Editing a nanobody against the endodeoxyribonuclease RusA

The starting design is a 121-residue nanobody with no reliably modelled position on its target, the crossover junction endodeoxyribonuclease RusA. All structures and changes in binding described here come from computation rather than measurement.

Target: MILELPYPPSVNTYWRANGKRRFISKEGVLFKTAVQAICFRDKVGSFGDARLSVNIYIHPRSRRIFDLDNCLKAILDALMSAGVYDDDSQIDMLSIARSTPKPGGSAVVTISEYGTKG

Starting nanobody: QVQLQESGGGLVQPGGSLRLSCAASGRSLDNYNMSWFRQAPGKEREFVATAVDLYGRSFYADSVQGRFTVSRDNAKNTVYLQMNSLKPEDTAVYYCAIWDVNSRRGEYDYWGQGTQVTVSS

Numbering is sequential along each chain. Each trial edits the parent sequence, the best design so far, and is compared with it.

Trial 1 puts proline in place of Ser103, in CDR3, which has no assignable contacts. The binder should bind less avidly than the parent sequence. Its placement stays uncertain, so contacts cannot explain the loss.

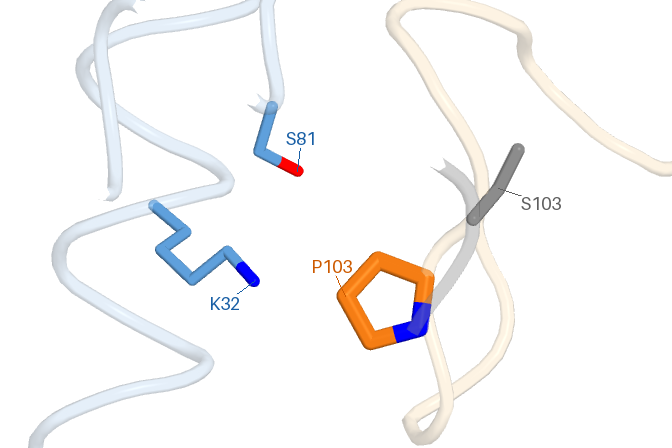
Proline in place of Ser103 near target Lys32 and Ser81, with the old side chain gray, the new orange and the target blue. These views use one predicted model apiece and draw its polar contacts as dashes; the text counts only contacts that most of the models share.

Trial 2 puts alanine in place of Leu54, in CDR2, also without known partners. The interface is plausibly as stable as before. No dependable pose emerges, and the edit is set aside.

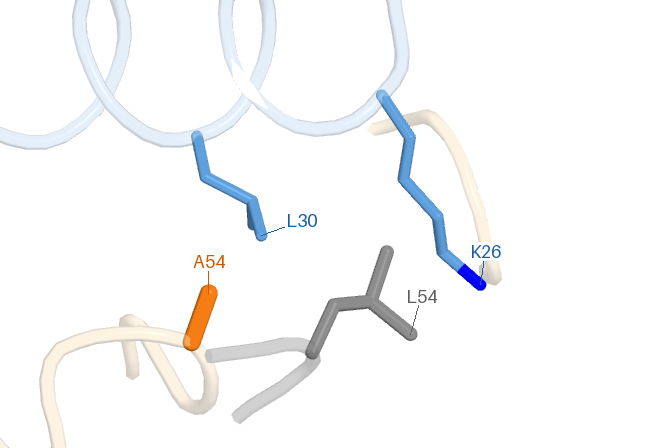
Alanine in place of Leu54, with target Lys26 and Leu30.

Trial 3 tests leucine in place of Trp99, a CDR3 residue with undefined contacts. Against the parent sequence, the variant is predicted to tie on affinity. With the binder still unplaced, this says little about the ring's value.

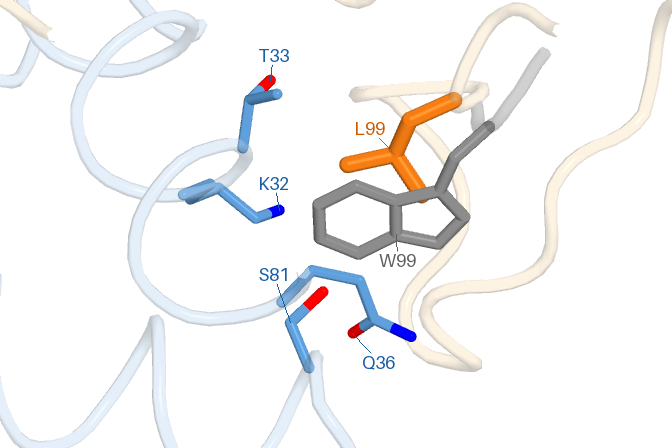
Leucine in place of Trp99, with target Lys32, Thr33, Gln36 and Ser81.

Trial 4 combines serine in place of Phe59 (CDR2) with threonine in place of Val101 (CDR3), neither having established contacts. This binder should bind less avidly. Both edits reduce hydrophobic surface, but no trustworthy pose shows whether that matters.

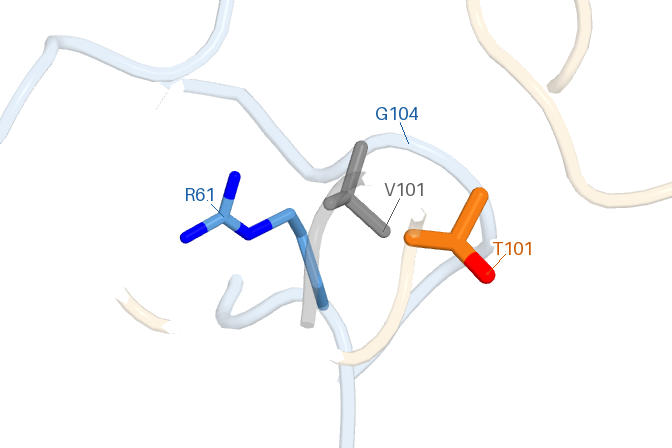
Threonine in place of Val101, the old binder overlaid on the new pose, with target Arg61 and Gly104.

Trial 5 puts histidine in place of Asn31, in CDR1, whose partners are unknown. The interface is plausibly no more or less stable. Placement remains unresolved, and the parent sequence stays.

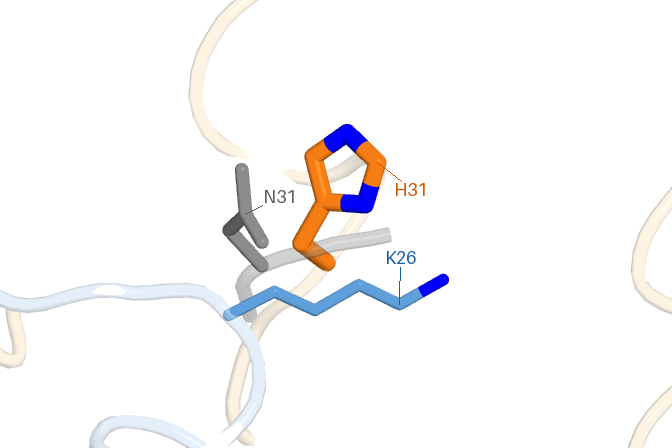
Histidine in place of Asn31, the old binder overlaid on the new pose, with target Lys26.

Trial 6 tests serine in place of Asn33, another CDR1 residue without defined contacts. The variant wins on predicted affinity by a large margin and becomes the parent sequence. The binder now has a credible pose, with Ser33 against target Thr33 and hydrogen-bonded to Gln36. The shorter side chain probably lets this target helix approach more closely.

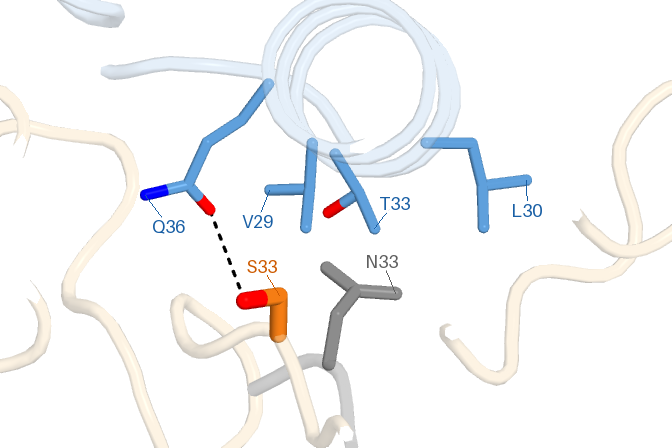
Serine in place of Asn33, with target Val29, Leu30, Thr33 and Gln36.

Trial 7 pairs isoleucine in place of Leu54 with leucine in place of Val101. Leu54 rests on target Pro6 and Leu30, while Val101 meets target Val29 and Lys32, making a backbone hydrogen bond to the latter. The binder should bind far less avidly. Its pose becomes uncertain again, suggesting that shape matters beyond hydrophobicity at one or both sites.

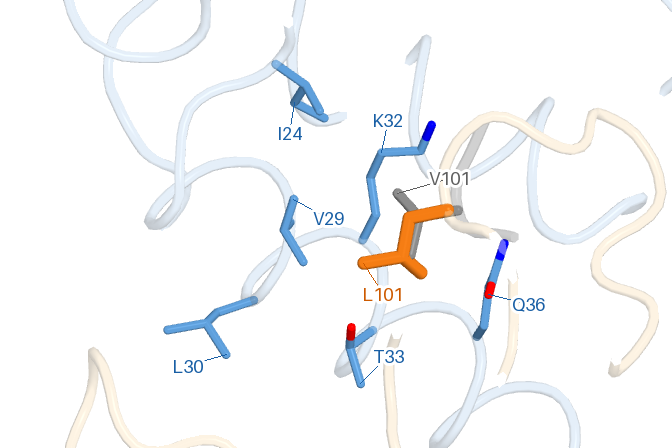
Leucine in place of Val101, with target Ile24, Val29, Lys32 and Thr33.

Trial 8 puts phenylalanine in place of Leu54, which lies on target Pro6 and Leu30, and serine in place of Asn102 (CDR3), which grazes target Ile24 and Lys32. The interface is plausibly less stable. Phe54 keeps only Leu30, Ser102 brushes Lys32, and binder Arg104 leaves target Met80. The ring may fit poorly, although the edits cannot be separated.

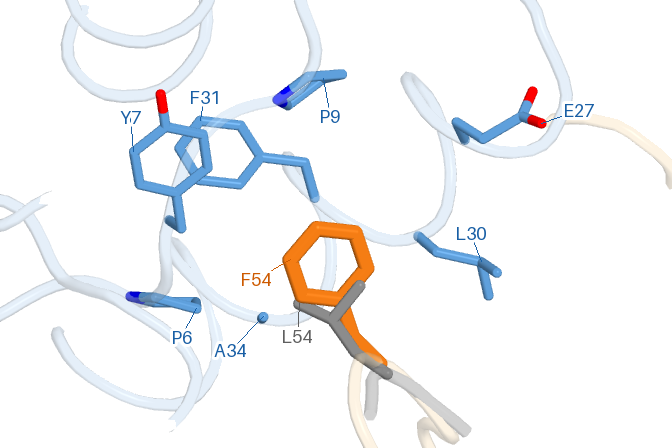
Phenylalanine in place of Leu54, with target Pro6, Tyr7, Leu30 and Phe31.

Trial 9 combines tyrosine in place of Phe59 with arginine in place of Gly106 (CDR3). Phe59 covers target Ala34, Ala37 and Ile38, while Gly106 only skims target Gln36, Phe40 and Ser81 to Gly83. The variant is predicted to win on affinity, and both edits are kept. Tyr59 retains the same partners. Arg106 lies against target Cys39 and Phe40, hydrogen-bonding through its backbone to Gln36 and also to the backbones of Val44, Gly45 and Ala82. Binder Val52, Trp99 and Tyr108 gain contacts too. Arginine suits exposed backbone carbonyls, but this trial alone cannot divide the credit.

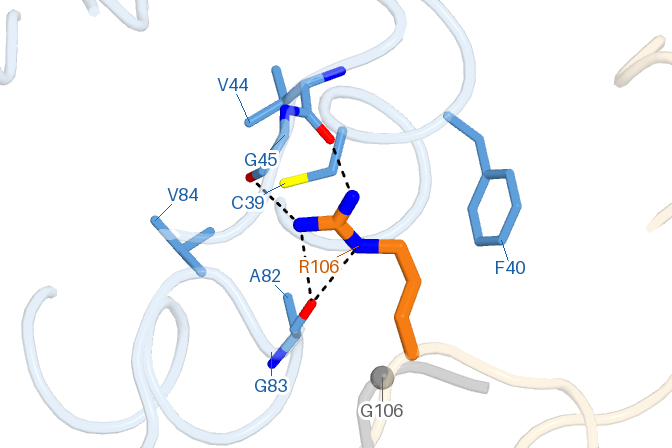
Arginine in place of Gly106, with target Cys39, Phe40, Val44, Gly45 and Ala82.

Trial 10 puts glutamine in place of Val101, which touches target Val29 and Lys32 and makes backbone hydrogen bonds to Lys32 and Ser81. The binder should bind much less avidly. Gln101 keeps only Val29, and binder Tyr55, Trp99 and Arg106 each lose a contact. A compact, nonpolar side chain probably holds this backbone where it can bond.

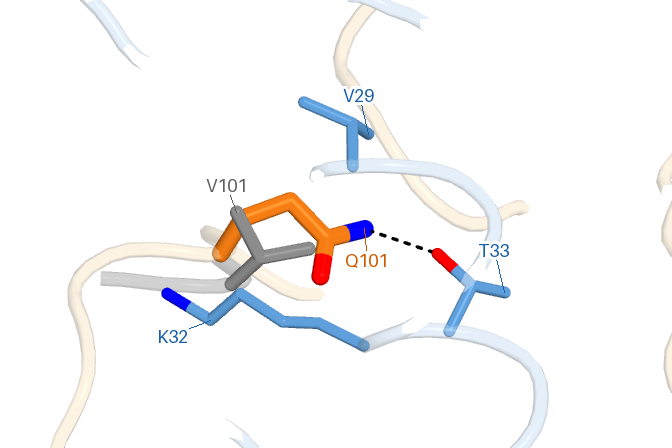
Glutamine in place of Val101, with target Val29, Lys32 and Thr33.

Trial 11 tests glutamate in place of Asp53, a CDR2 residue that just reaches target Leu30. The interface is plausibly as stable as before. Glu53 finds no lasting partner, suggesting a peripheral position, and is not retained.

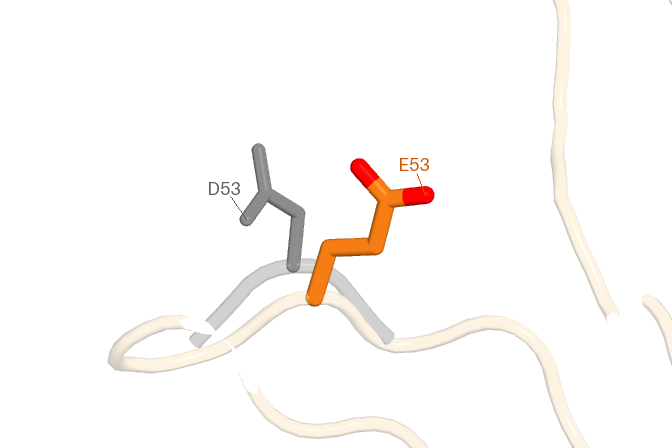
Glutamate in place of Asp53, with no target residue near enough to draw.

Trial 12 puts isoleucine in place of Asn31, which lightly touches target Ile24 and Val29. The variant loses heavily on predicted affinity. Ile31 makes no persistent contact. Binder Leu29 and Tyr32 now meet target Lys26, while binder Tyr55 loses target Pro6 and its bond to Tyr7, and Tyr59 loses target Ala37. Asn31's slight contacts cannot explain this; the branched replacement may reshape CDR1 and shift the binder.

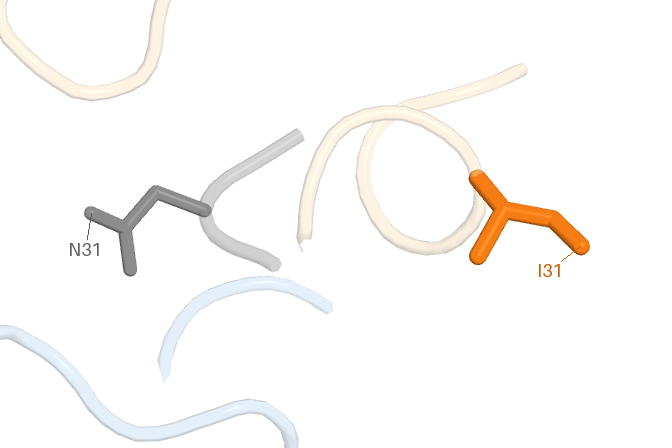
Isoleucine in place of Asn31, the old binder overlaid on the new pose, with no target residue near enough to draw.

Trial 13 puts leucine in place of Arg106, which lies on target Cys39 and Phe40 and bonds to Gln36, Val44, Gly45 and Ala82. The binder should bind far less avidly. Leu106 touches only target Gly83, and binder Val101 loses its bond to target Ser81, though Ser33 regains one to target Gln36. Leucine's side chain cannot donate hydrogen bonds, a likely reason for the loss.

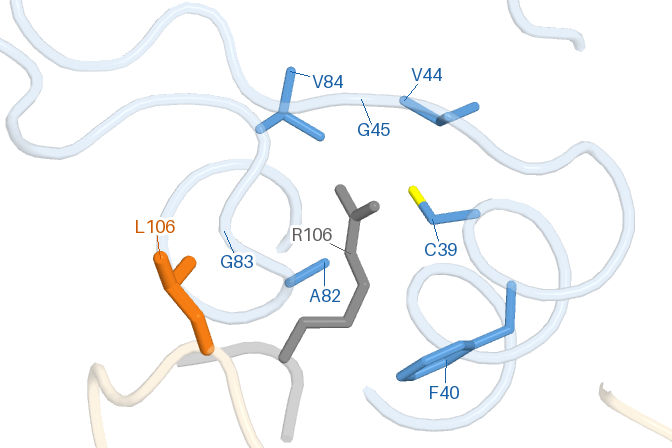
Leucine in place of Arg106, with target Phe40, Val44, Gly45, Ala82 and Gly83.

Trial 14 restores glycine in place of Arg106, which holds that same network. The interface is plausibly less stable. Gly106 makes just a backbone-to-backbone hydrogen bond with target Ser81, and binder Trp99, Val101 and Tyr108 each lose a contact. Since Tyr59 remains, this isolates a predicted benefit from arginine itself.

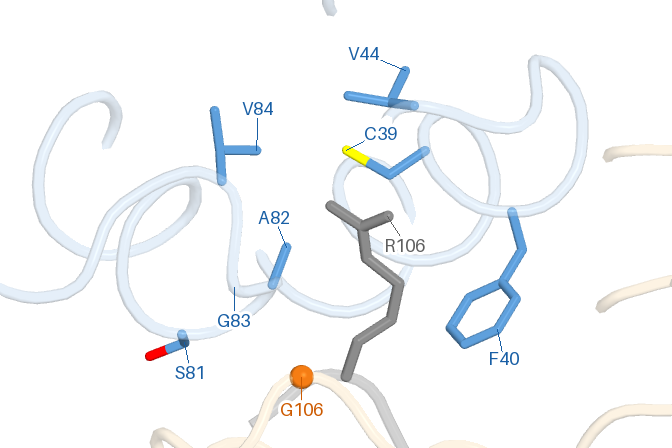
Glycine in place of Arg106, with target Phe40, Val44, Ser81 and Ala82.

Trial 15 pairs glutamine in place of Leu54, now on target Pro6, Leu30 and Phe31, with threonine in place of Arg106, still bonded around target Val44 and Ala82. The variant is predicted to lose on affinity. Gln54 has no stable partner, binder Tyr55 leaves target Pro6 and Tyr7, and Thr106 only rests on target Ala82 and Gly83. Either a polar group on a hydrophobic patch or threonine's short reach could be responsible.

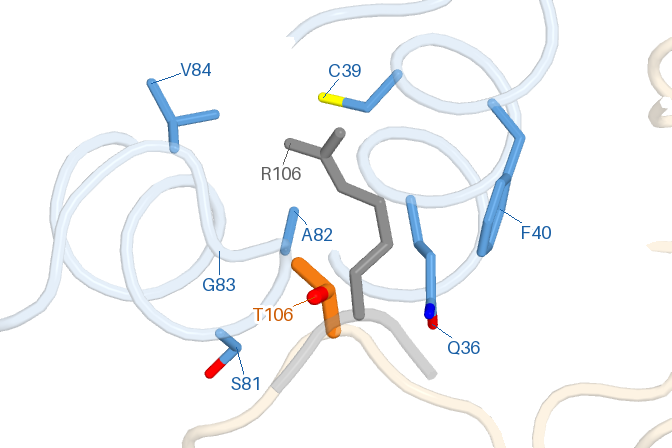
Threonine in place of Arg106, with target Gln36, Phe40, Ala82 and Gly83.

Trial 16 puts tyrosine in place of Arg104, a CDR3 residue lying against target Met80. The binder should bind more avidly and becomes the parent sequence. Tyr104 hydrogen-bonds to target Lys32 and Asp77 and packs against Asp77, Met80 and Ser81, although binder Arg106 loses its bonds to target Gln36 and Gly45. Tyrosine probably suits this mixed surface because its ring packs while its hydroxyl can both donate and accept.

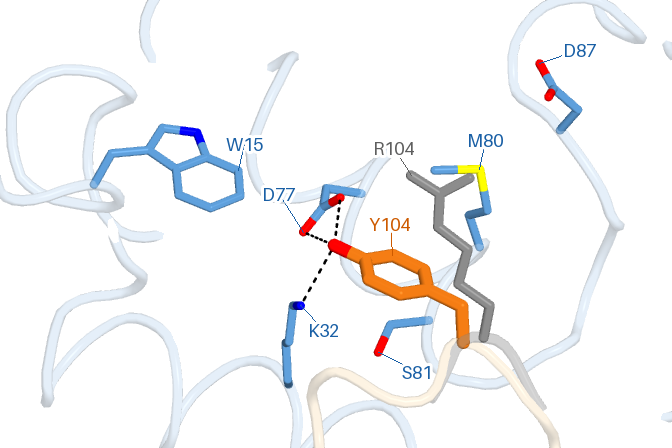
Tyrosine in place of Arg104, with target Lys32, Asp77, Met80 and Ser81.

Trial 17 tests methionine in place of Asp30, a CDR1 residue grazing target Val29. The interface is plausibly just as stable. Met30 only brushes target Lys26 and Val29, apparently too exposed to matter, and is dropped.

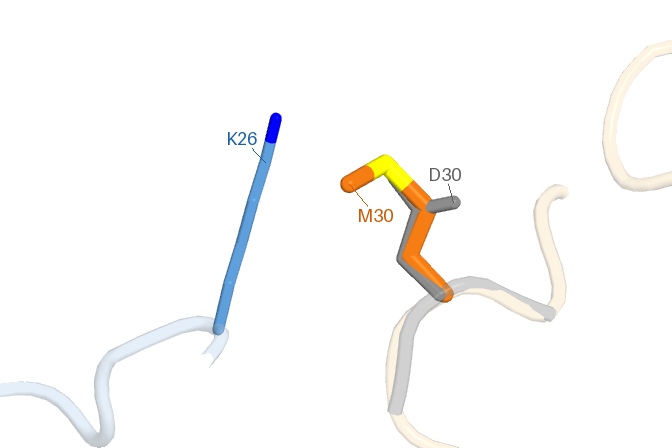
Methionine in place of Asp30, with target Lys26.

Trial 18 combines glycine in place of Thr50 (CDR2), which sits on target Ala37, with proline in place of Tyr108 (CDR3), which bonds to target Gln36 and packs against it and Phe40. The variant loses on predicted affinity. Gly50 scarcely reaches Ala37, Pro108 holds no contact, and binder Val52 and Leu54 lose packing. New contacts from binder Ser33, Phe47 and Ala51 apparently do not compensate, and either edit may contribute.

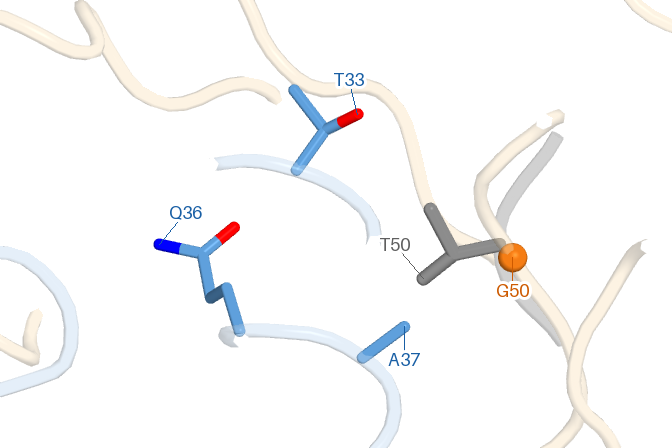
Glycine in place of Thr50, with target Thr33, Gln36 and Ala37.

The best design is that of trial 16, carrying Ser33, Tyr59, Tyr104 and Arg106. It has a well-defined modelled interface and is predicted to bind far better than the start.

Final nanobody: QVQLQESGGGLVQPGGSLRLSCAASGRSLDNYSMSWFRQAPGKEREFVATAVDLYGRSYYADSVQGRFTVSRDNAKNTVYLQMNSLKPEDTAVYYCAIWDVNSYRREYDYWGQGTQVTVSS

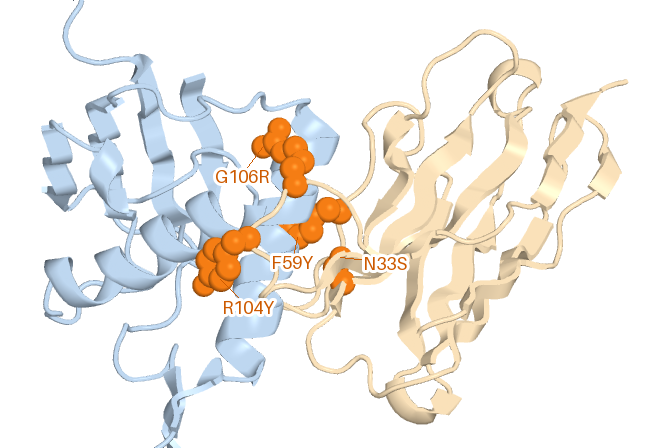
The final complex, with the target pale blue, the binder pale orange and the changed side chains as orange spheres.

The predictions favor a binder that covers the target helix from Val29 to Arg41 and reaches the surfaces on either side. At the centre they favor a small serine at binder position 33, against target Thr33, and a compact valine at 101, whose backbone bonds to target Lys32 and Ser81. Position 104 favors tyrosine, bridging target Lys32 and Asp77, and 106 favors arginine, long enough to bond to the target backbone at Val44 and Ala82.

Hydrophobic and aromatic side chains supply much of the rest, though their individual contributions are less well tested. Binder Leu54 and Tyr55 cover the patch around target Pro6, while Thr50, Val52 and Tyr59 line the helix. Binder Trp99 and Tyr108 meet target Gln36, and framework Phe37 and Phe47 rest on target Phe40.

The predictions disfavor glutamine at binder position 101, isoleucine at 31, and leucine or glycine at 106. Replacing Leu54, Thr50 or Tyr108 in the placed binder is also suspect, though only on the evidence of paired edits. The edits tried at peripheral positions 30 and 53 offer no expected gain.